The target is a gluconate 2-dehydrogenase subunit 3 family protein from Alphaproteobacteria.

Target sequence: MTYPRRALLKATASGAMLFAVAGRTHLLTPRQARAKEAAFRLLKDAEIRCLDAMGEALVPGSASAGLAHFVDAQLSCSFAESLLTVRYLDIAPPWEPFYRSALAATNKAAQARYGGAFHTLSSEQASKLVEAMANNAIPDWAGPPSALVLFVLRADAVDVRYGTMAGFDGLDIPYLAHIEPEDRW

Starting binder sequence: MTEEEKQKKYEEIIDEVYDKHYDDRERVMEQLKESTDDDEFIELKLEHNRIRQKIYREIKERKEKVD

The two are predicted to dock like this:
Amino acid sequence: MTYPRRALLKATASGAMLFAVAGRTHLLTPRQARAKEAAFRLLKDAEIRCLDAMGEALVPGSASAGLAHFVDAQLSCSFAESLLTVRYLDIAPPWEPFYRSALAATNKAAQARYGGAFHTLSSEQASKLVEAMANNAIPDWAGPPSALVLFVLRADAVDVRYGTMAGFDGLDIPYLAHIEPEDRW
Amino acid sequence: MTEEEKQKKYEEIIDEVYDKHYDDRERVMEQLKESTDDDEFIELKLEHNRIRQKIYREIKERKEKVD
């Protein structure tokens, strides 16, 4: 069943989020959710594999820390409660289209260049593809600018790997508070 | 005070705290976007997270004083 809001807010200060394991809702960290094979709400299998492999290439240990579960959970919560770094960029929500197009373009580039999905690449192939993405140098790239994709995914990988998200108190922050005020300047 | 008045005070608190920390948060974000070193990127991302935590904590503390 659902958790009381007060308990959920306290649990998010420890980095715990809501995941489904065997059809039941649990408060787990992304690392725990991965270890327990918690269900995904939005990401498809190909996206999960690409995301974890990208994360590992960018920040070693981020896949086992639960990168795909972290992103899936954060795309599934309200915009006001989202912990994703993308919320501080000039990218309007919802953010799932950003991630879907980014991961699809990455897999397409991996397929065109090396004959397989990104997660099947050797470390050397993955590194060279990432380098090309960092330089916005992928031919026929069909996603968000590839250097921006790397920035977002690297930021997510750092967050899940190093666990600093545990410091958020689950404050009720309106979405508009994360958009630059029109009169700021 | 009415619930409407309380809610309006919350919105003012949120705006004021975000405005207070806006320049620091954005400065760190710009440094993060320009970072080319892996260790520096990690440290800057953690610093950005610390500023976000400070904002949320200050909002929470000020909301509690309205109650």
């Amino acid at each position: 069943m659902t958790y009381p809001r007060r308990a959920l807010l306290k649990a998010t200060a420890s980095g715990a989020m809501l995941f489904a394991v065997a059809g039941r809702t649990h408060l787990l960290t992304p690392r725990q959710a991965r270890a327990k094979e918690a269900a995904f709400r939005l990401l498809k299998d190909a996206e999960i594999r690409c995301l974890d492999a990208m994360g590992e290439a960018l920040v070693p240990g981020s896949a086992s820390a639960g990168l795909a579960h972290f992103v899936d959970a954060q795309l599934s919560c309200s915009f006001a409660e989202s912990l994703l770094t993308v919320r501080y960029l000039d990218i309007a929500p919802p953010w799932e289209p950003f991630y879907r197009s980014a991961l699809a373009a990455t897999n397409k580039a991996a397929q065109a260049r090396y004959g397989g999905a990104f997660h099947t690449l050797s470390s050397e192939q993955a590194s060279k593809l990432v380098e090309a993405m960092a330089n916005n140098a992928i031919p026929d790239w069909a996603g968000p600018p590839s250097a921006l994709v790397l920035f977002v995914l690297r930021a997510d990988a750092v967050d899940v790997r190093y666990g600093t998200m545990a410091g958020f108190d689950g404050l009720d922050i309106p979405y508009l508070a994360h958009i630059e005020p029109e009169d700021r300047w | 005070m009415t619930e409407e008045e309380k809610q309006k005070k919350y919105e003012e608190i949120i705006d004021e705290v975000y405005d207070k920390h806006y320049d620091d948060r954005e400065r760190v974000m710009e440094q993060l976007k320009e970072s080319t070193d892996d260790d520096e990127f990690i440290e800057l991302k953690l610093e950005h997270n610390r500023i976000r935590q400070k904002i949320y904590r200050e909002i929470k503390e000020r909301k509690e004083k309205v109650d």

No binding experiments back these outcomes; like the structures, they are computed predictions.

Step 1. What does p.Lys45Phe + p.Leu46His do to the starting binder? Its Lys45 hydrogen-bonds to target Thr85, lies against Ala155 and Val158, and forms a salt bridge with Asp159. Binder Leu46 touches target Thr164.

Prediction: This design is expected to be a much weaker binder, so the start remains the current lead. It cannot be placed reliably on the target. Phenylalanine can replace neither polar interaction of lysine, a plausible cause, though His46 may contribute.

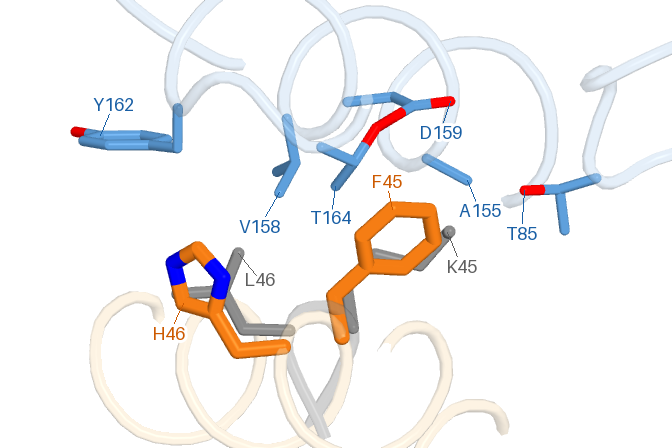
Binder p.Lys45Phe + p.Leu46His near target Thr85, Val158, Asp159 and Thr164, with old side chains gray, new ones orange and target residues blue. Only one of the repeated predictions is pictured each time, with dashes for its possible hydrogen bonds; some don't hold up in repeat predictions, and the text doesn't count them.

Step 2. How does p.Leu46Met + p.Lys63Pro fare? Binder Leu46 rests on target Thr164, while binder Lys63 only grazes target Asp172.

Prediction: A weaker binder is expected. Neither new residue keeps a consistent contact, and binder Tyr56 loses its hydrogen bond to target Tyr88. Proline lacks the backbone NH that a helix needs and may disturb the end of the second helix.

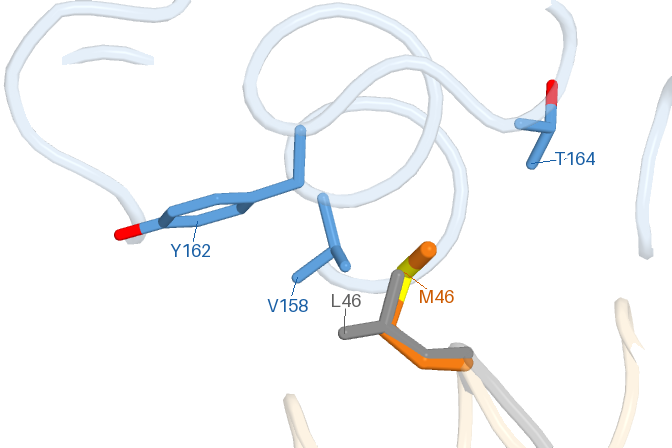
Binder p.Leu46Met with target Val158, Tyr162 and Thr164.

Step 3. What follows from p.Tyr22Trp + p.Leu46Val? Binder Tyr22, in the first helix, lies against target Arg184 and Trp185, and binder Leu46 against target Thr164.

Prediction: The pair is expected to give a weaker binder. Trp22 meets target Ile179, Glu180 and Pro181 instead, and Val46 hardly reaches Thr164. The larger ring may not fit where tyrosine sat.

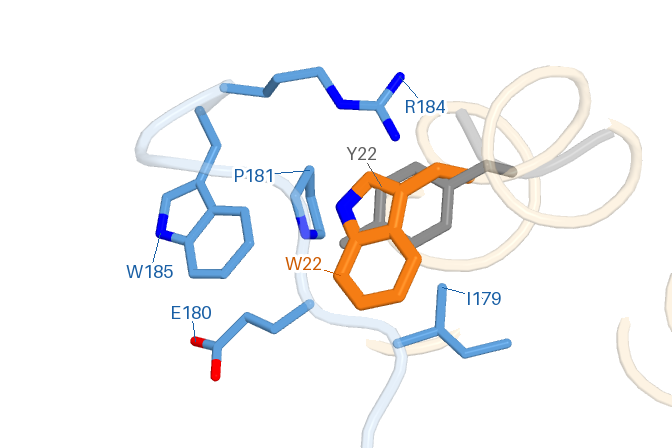
Binder p.Tyr22Trp with target Ile179, Glu180, Pro181, Arg184 and Trp185.

Step 4. And p.Tyr22Arg + p.Leu46Ile? Again, the outgoing binder tyrosine touches target Arg184 and Trp185, and the leucine touches target Thr164.

Prediction: This too is expected to be a weaker binder. Arg22 finds no lasting partner, and Ile46 just brushes Thr164. Both replacements for Tyr22 give up its original contacts, which may explain both outcomes, although position 46 changes each time.

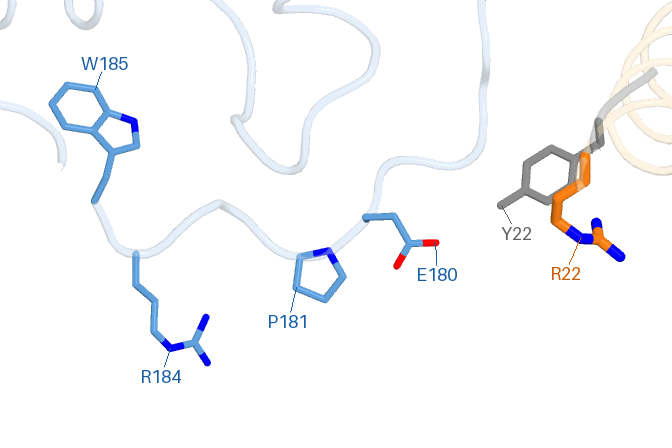
Binder p.Tyr22Arg with target Glu180, Pro181, Arg184 and Trp185.

Step 5. What happens with p.Leu32Ile + p.Tyr56Trp? Binder Leu32 contacts target Phe151. Binder Tyr56 hydrogen-bonds to target Tyr88 and sits against Phe168, Leu171 and Ile173.

Prediction: Expect a much weaker binder. Ile32 retains Phe151, while Trp56 meets target Phe168, Asp172 and Ile173. The binder shifts, and its Asn49 loses a hydrogen bond to target Asp159. Tryptophan's bulk may displace the helix, or the branched isoleucine may fit poorly.

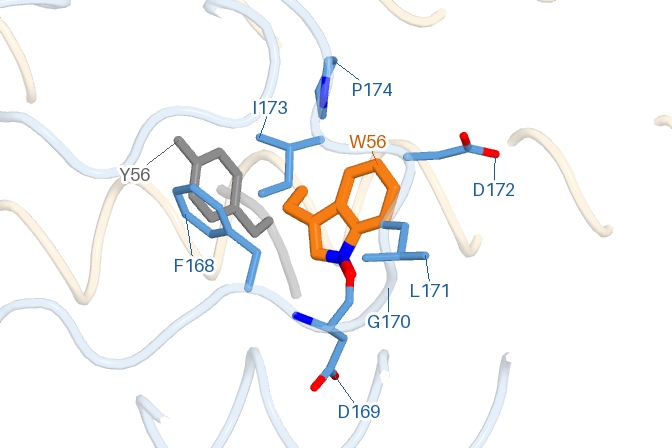
Binder p.Tyr56Trp with target Phe168, Leu171, Asp172 and Ile173.

Step 6. Where does p.Lys45Gln + p.Leu46Val leave the design? Binder Lys45 has polar links to target Thr85 and Asp159 beside Ala155 and Val158, and binder Leu46 touches target Thr164.

Prediction: It is expected to be a stronger binder and becomes the current lead, carrying both mutations forward. Gln45 hydrogen-bonds to Thr85 and Asp159, and Val46 rests on target Tyr162. The binder repositions, letting its Tyr18 hydrogen-bond to target Arg87 and the Ala80 backbone. A shorter, neutral side chain at 45 may permit this arrangement while still satisfying its polar neighbors.

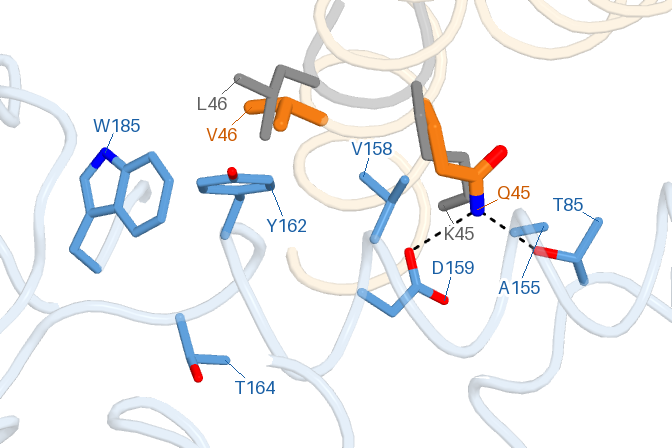
Binder p.Lys45Gln + p.Leu46Val with target Thr85, Asp159, Tyr162 and Thr164.

Step 7. How does the new lead respond to p.Lys33His + p.His48Leu? Binder Lys33 skims target Leu89 and Phe151, and binder His48 lies against target Tyr88.

Prediction: The result is expected to be a much weaker binder. His33 engages Phe151, but Leu48 leaves Tyr88 and only grazes target Thr85 as the binder moves. Histidine's flat, polar ring may suit this spot better than leucine, though either mutation could be responsible.

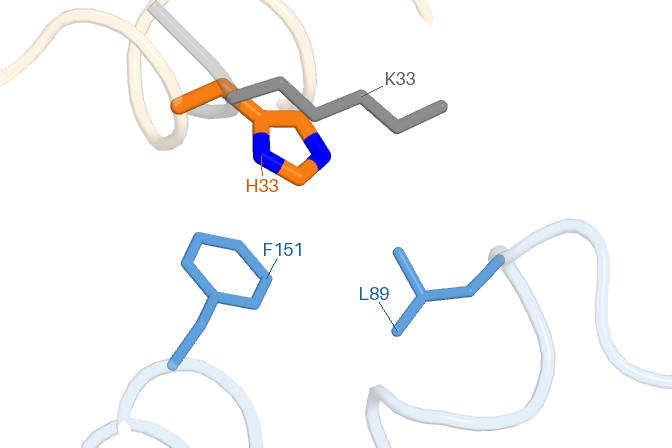
Binder p.Lys33His with target Leu89 and Phe151.

Step 8. What about p.Gln45Lys + p.Arg57Lys? Binder Gln45 hydrogen-bonds to target Thr85 and Asp159, and binder Arg57 touches target Ala13.

Prediction: A much weaker binder is expected. Lys45 regains its salt bridge with Asp159, but Lys57 has no stable contact, the binder shifts, and its Tyr18 loses target Ala80 and Arg87. Together with step 6, this suggests that glutamine supports the better placement, although neither step changes it alone.

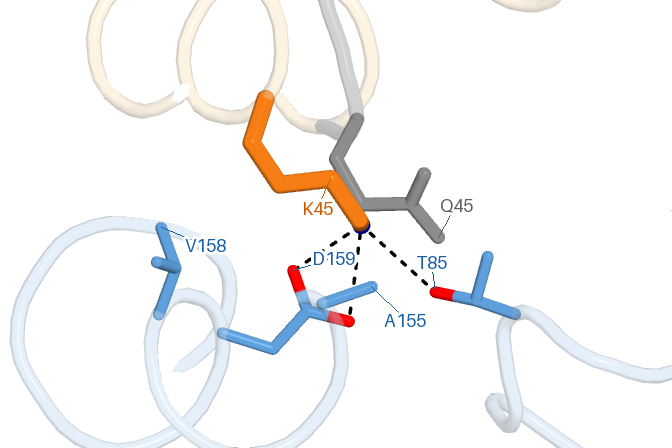
Binder p.Gln45Lys with target Thr85, Ala155, Val158 and Asp159.

Step 9. What is the effect of p.Met29Phe + p.Gln53Ile? Binder Met29 contacts target Leu89 and Phe151. Binder Gln53 lies at the fringe of target Ala13, Leu83 and Gly163.

Prediction: Binding is expected to be about the same, and the lead stays. Phe29 adds target Thr85 and Tyr88, and Ile53 meets Leu83 and Thr164, while binder Arg52 loses its side-chain contact with Leu83. The extra nonpolar contact brings no clear benefit.

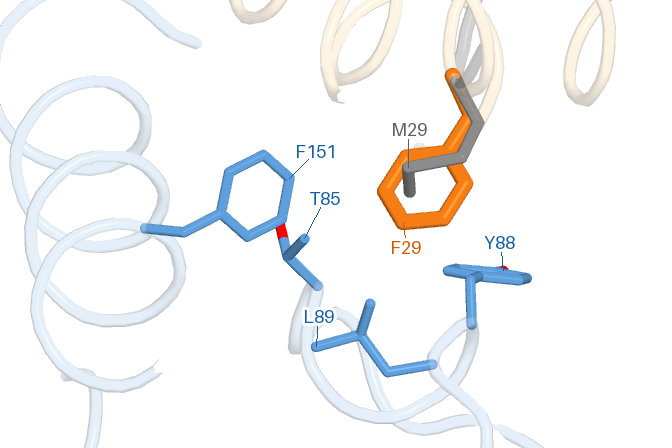
Binder p.Met29Phe with target Thr85, Tyr88, Leu89 and Phe151.

Step 10. What comes of p.Leu32Phe + p.Arg52Asn? Binder Leu32 touches target Phe151. Binder Arg52 lies along target Leu83 and Tyr88, hydrogen-bonds to the Leu83 backbone and forms a salt bridge with Asp159.

Prediction: This is expected to be a much weaker binder. Phe32 keeps Phe151, but Asn52 retains only Tyr88. The binder moves, breaking the hydrogen bonds of its Tyr18. Asparagine may be too short to reach the target loop around Leu83, and the larger Phe32 could add strain.

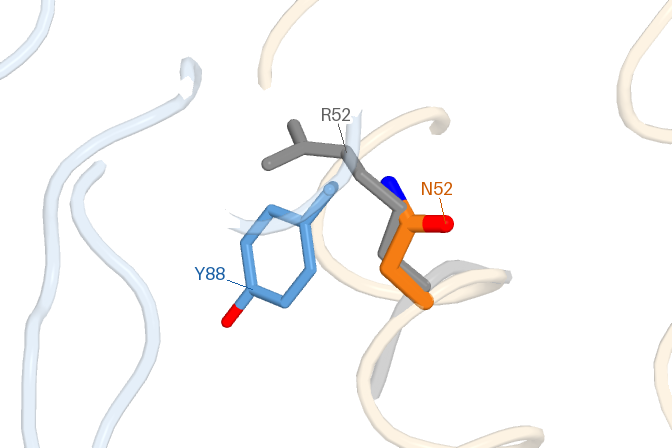
Binder p.Arg52Asn with target Tyr88, the old binder overlaid on the new pose.

Step 11. How does p.Arg25Lys + p.Leu32Asn compare with the lead? Binder Arg25 rests against target Tyr88, and binder Leu32 against target Phe151.

Prediction: The mutant is expected to be a much weaker binder. Both positions keep their partners, so the contacts alone do not explain it. Polar asparagine may be a poor match for the Phe151 ring, and lysine lacks arginine's flat group for stacking on tyrosine.

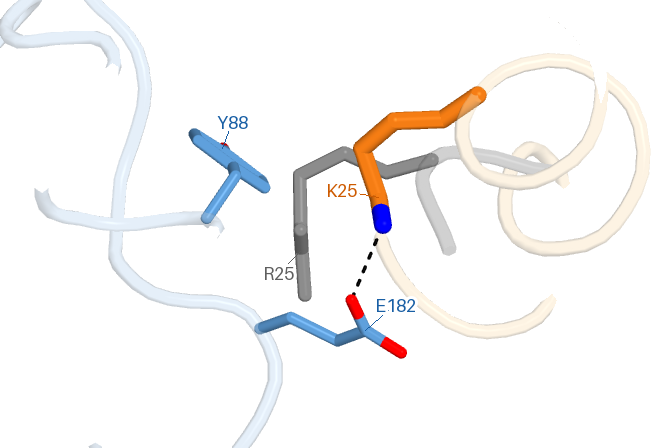
Binder p.Arg25Lys with target Tyr88 and Glu182.

Step 12. What does p.Arg57Gln + p.Glu64His do? Toward the binder's C-terminus, Arg57 touches target Ala13 and Glu64 touches target Arg5.

Prediction: Little change in binding is expected, and neither mutation is kept. Gln57 retains Ala13, while His64 contacts Arg5 and also target Leu9. This edge of the interface seems not to depend on either original charge.

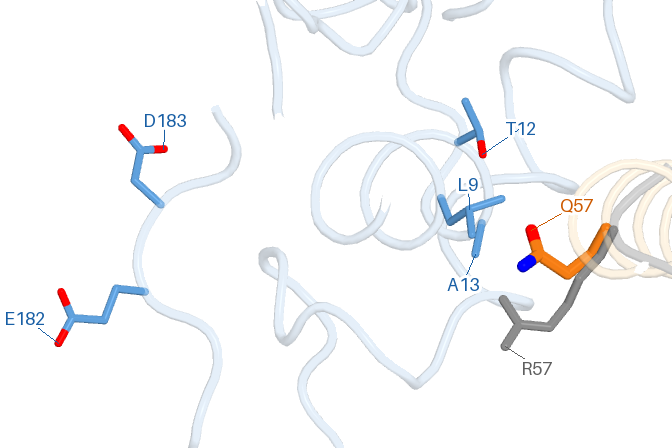
Binder p.Arg57Gln with target Leu9, Thr12 and Ala13.

Step 13. What happens with p.Asn49Arg + p.Tyr56Val? Binder Asn49 hydrogen-bonds to target Asp159, and in the current lead binder Tyr56 lies against target Thr12 and Leu83.

Prediction: The design is expected to be a stronger binder and takes over as the current lead, with both mutations. Arg49 hydrogen-bonds to the Asp159 backbone and extends to target Gly163. Val56 meets target Glu81 and Leu83, and binder Gln45 gains a hydrogen bond to the target Ala155 backbone. Longer reach at 49 and less bulk at 56 may seat the helix better, but their contributions cannot be separated.

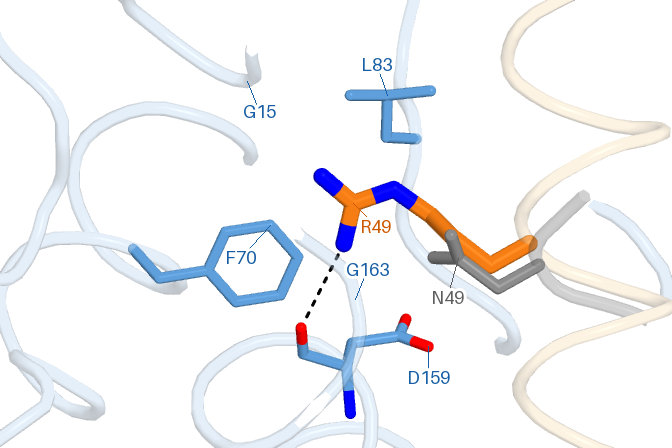
Binder p.Asn49Arg with target Leu83, Asp159 and Gly163.

Step 14. How does this lead take p.Met29Tyr + p.Glu43Ile? Binder Met29 now contacts target Tyr88, Leu89 and Phe151, while binder Glu43 has no regular partner on the target.

Prediction: A comparable binder is expected, so the lead is unchanged. Tyr29 keeps Leu89 and Phe151 but not Tyr88, and Ile43 stays clear of the target. Position 29 apparently has room for a ring without needing one.

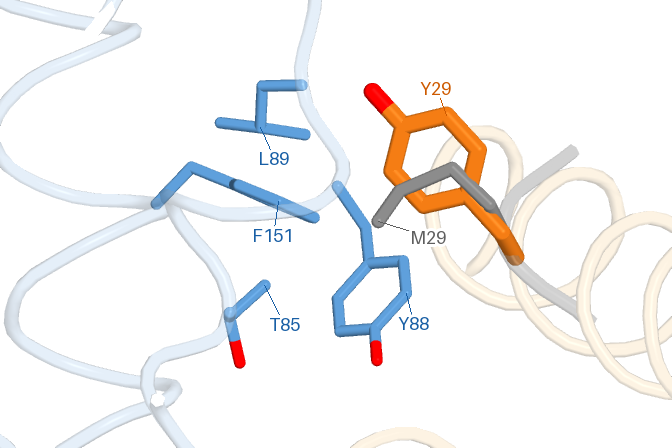
Binder p.Met29Tyr with target Tyr88, Leu89 and Phe151.

Step 15. And p.Met29Lys + p.Glu61Thr? Binder Met29 sits against target Tyr88, Leu89 and Phe151, and binder Glu61 brushes target Leu9.

Prediction: Expected binding stays roughly level, and the lead holds. Lys29 keeps Leu89 and hydrogen-bonds to the Tyr88 backbone, while Thr61 remains marginal. Lysine's carbon chain probably stands in for part of methionine, with the new bond offsetting the loss of Phe151.

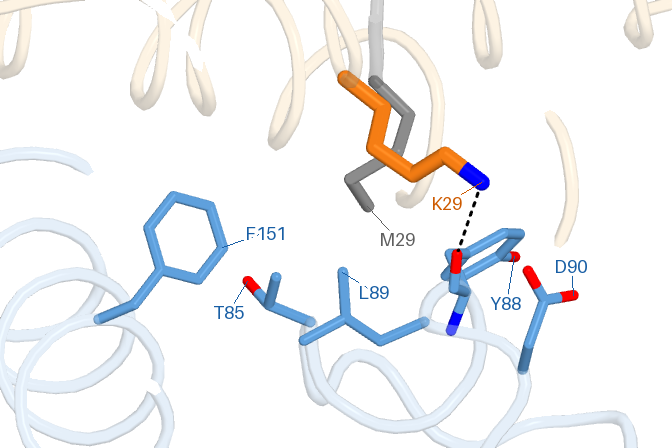
Binder p.Met29Lys with target Tyr88, Leu89, Asp90 and Phe151.

Step 16. What results from p.Gln45Phe + p.Arg49Ala? Binder Gln45 hydrogen-bonds to target Thr85, Asp159 and the Ala155 backbone. Binder Arg49 bonds to the Asp159 backbone and touches target Gly163.

Prediction: A much weaker binder is expected. Phe45 lies against target Phe151, Ala155 and Val158 without hydrogen bonds, and Ala49 scarcely reaches Asp159. As in step 1, phenylalanine probably leaves polar target groups unsatisfied, and alanine may leave a gap.

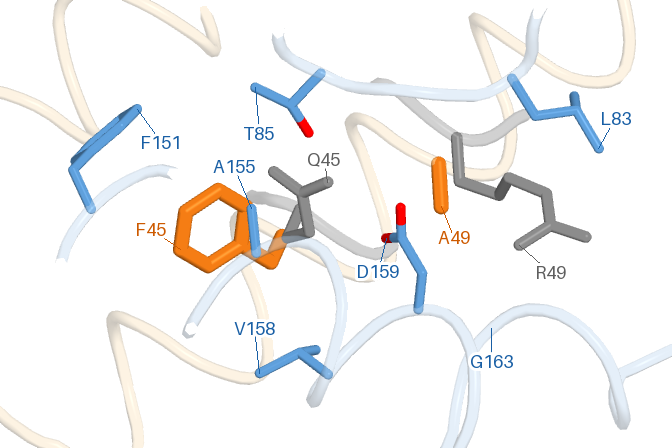
Binder p.Gln45Phe + p.Arg49Ala with target Thr85, Phe151, Ala155, Asp159 and Gly163.

Step 17. What about p.Asp39Met + p.Arg49Ile? Binder Asp39 makes no persistent target contact. Binder Arg49 lies against target Asp159 and Gly163, hydrogen-bonding to the Asp159 backbone.

Prediction: This is expected to be a similar binder, and it is not adopted. Met39 finds no partner, while Ile49 covers Asp159 and Gly163 without the hydrogen bond. Filling that space may therefore matter more than charge.

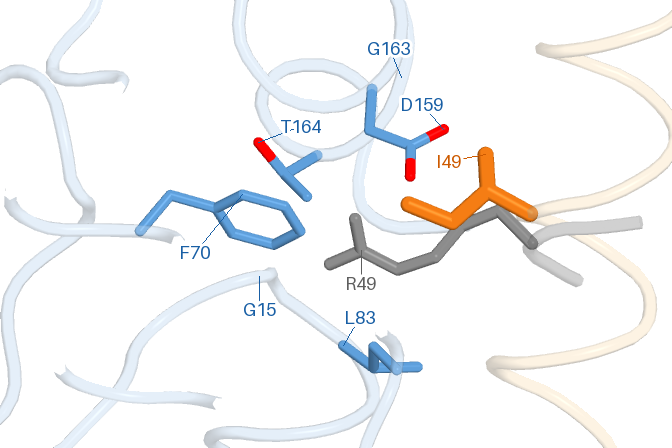
Binder p.Arg49Ile with target Leu83, Asp159, Gly163 and Thr164.

Step 18. How does p.Arg52His + p.Lys63Arg fare? Binder Arg52 touches target Leu83 and Tyr88, bonds to the Leu83 backbone and pairs with Asp159. Binder Lys63 forms a salt bridge with target Glu81.

Prediction: No appreciable change in binding is expected, and the lead stands. His52 keeps Leu83 and Tyr88 close, hydrogen-bonding to Tyr88 and the target Ser82 backbone. Binder Arg49 takes over the salt bridge with Asp159, and Arg63 retains Glu81. Unlike asparagine in step 10, histidine still grips the target loop, which may explain why it is tolerated.

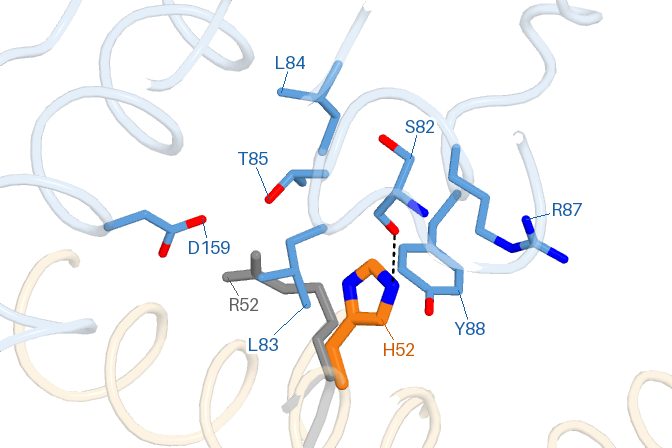
Binder p.Arg52His with target Ser82, Leu83, Tyr88 and Asp159.

The best design overall comes from step 13 and carries p.Lys45Gln + p.Leu46Val + p.Asn49Arg + p.Tyr56Val. It is expected to be a stronger binder than the start, and its interface is modelled with confidence.

Final binder sequence: MTEEEKQKKYEEIIDEVYDKHYDDRERVMEQLKESTDDDEFIELQVEHRRIRQKIVREIKERKEKVD

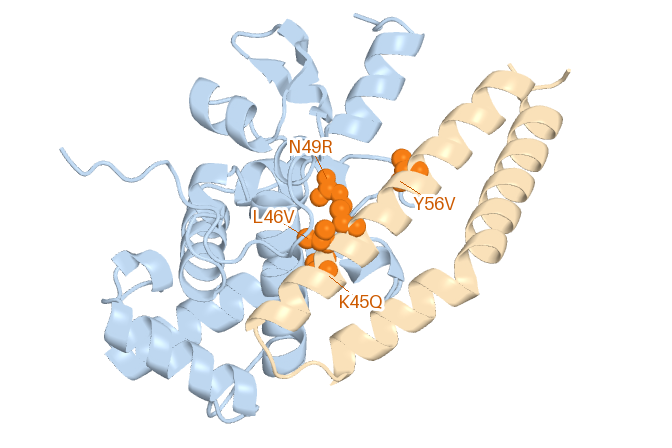
The final complex, with the target pale blue, the binder pale orange and side chains that differ from the start as orange spheres.

The predictions favor a binder whose second helix supplies a polar center. Glutamine at 45 bridges target Thr85 and Asp159. Position 49 appears to need enough bulk to cover target Asp159 and Gly163, as arginine and isoleucine have. Position 52 suits arginine or histidine, each able to hydrogen-bond to the target backbone at Ser82 or Leu83. Small valines at 46 and 56 accompany the improvements, though each arrives with another mutation.

Around that center, the favored designs keep binder Tyr18 bonded to target Ala80 and Arg87, and binder Arg25 and His48 beside target Tyr88. Binder Leu32, Phe41 and Ile42 cover the nonpolar patch formed by target Phe151, Ala155, Val158 and Tyr162. Binder position 29 accepts varied large side chains, and 39, 43, 57, 61 and 64 appear forgiving.

The predictions disfavor phenylalanine or a return to lysine at 45, alanine at 49, asparagine at 52, leucine at 48, tryptophan at 56, proline at 63, and replacing Tyr22 or Leu32. Each of these warnings rests on paired mutations, so the blame may be shared.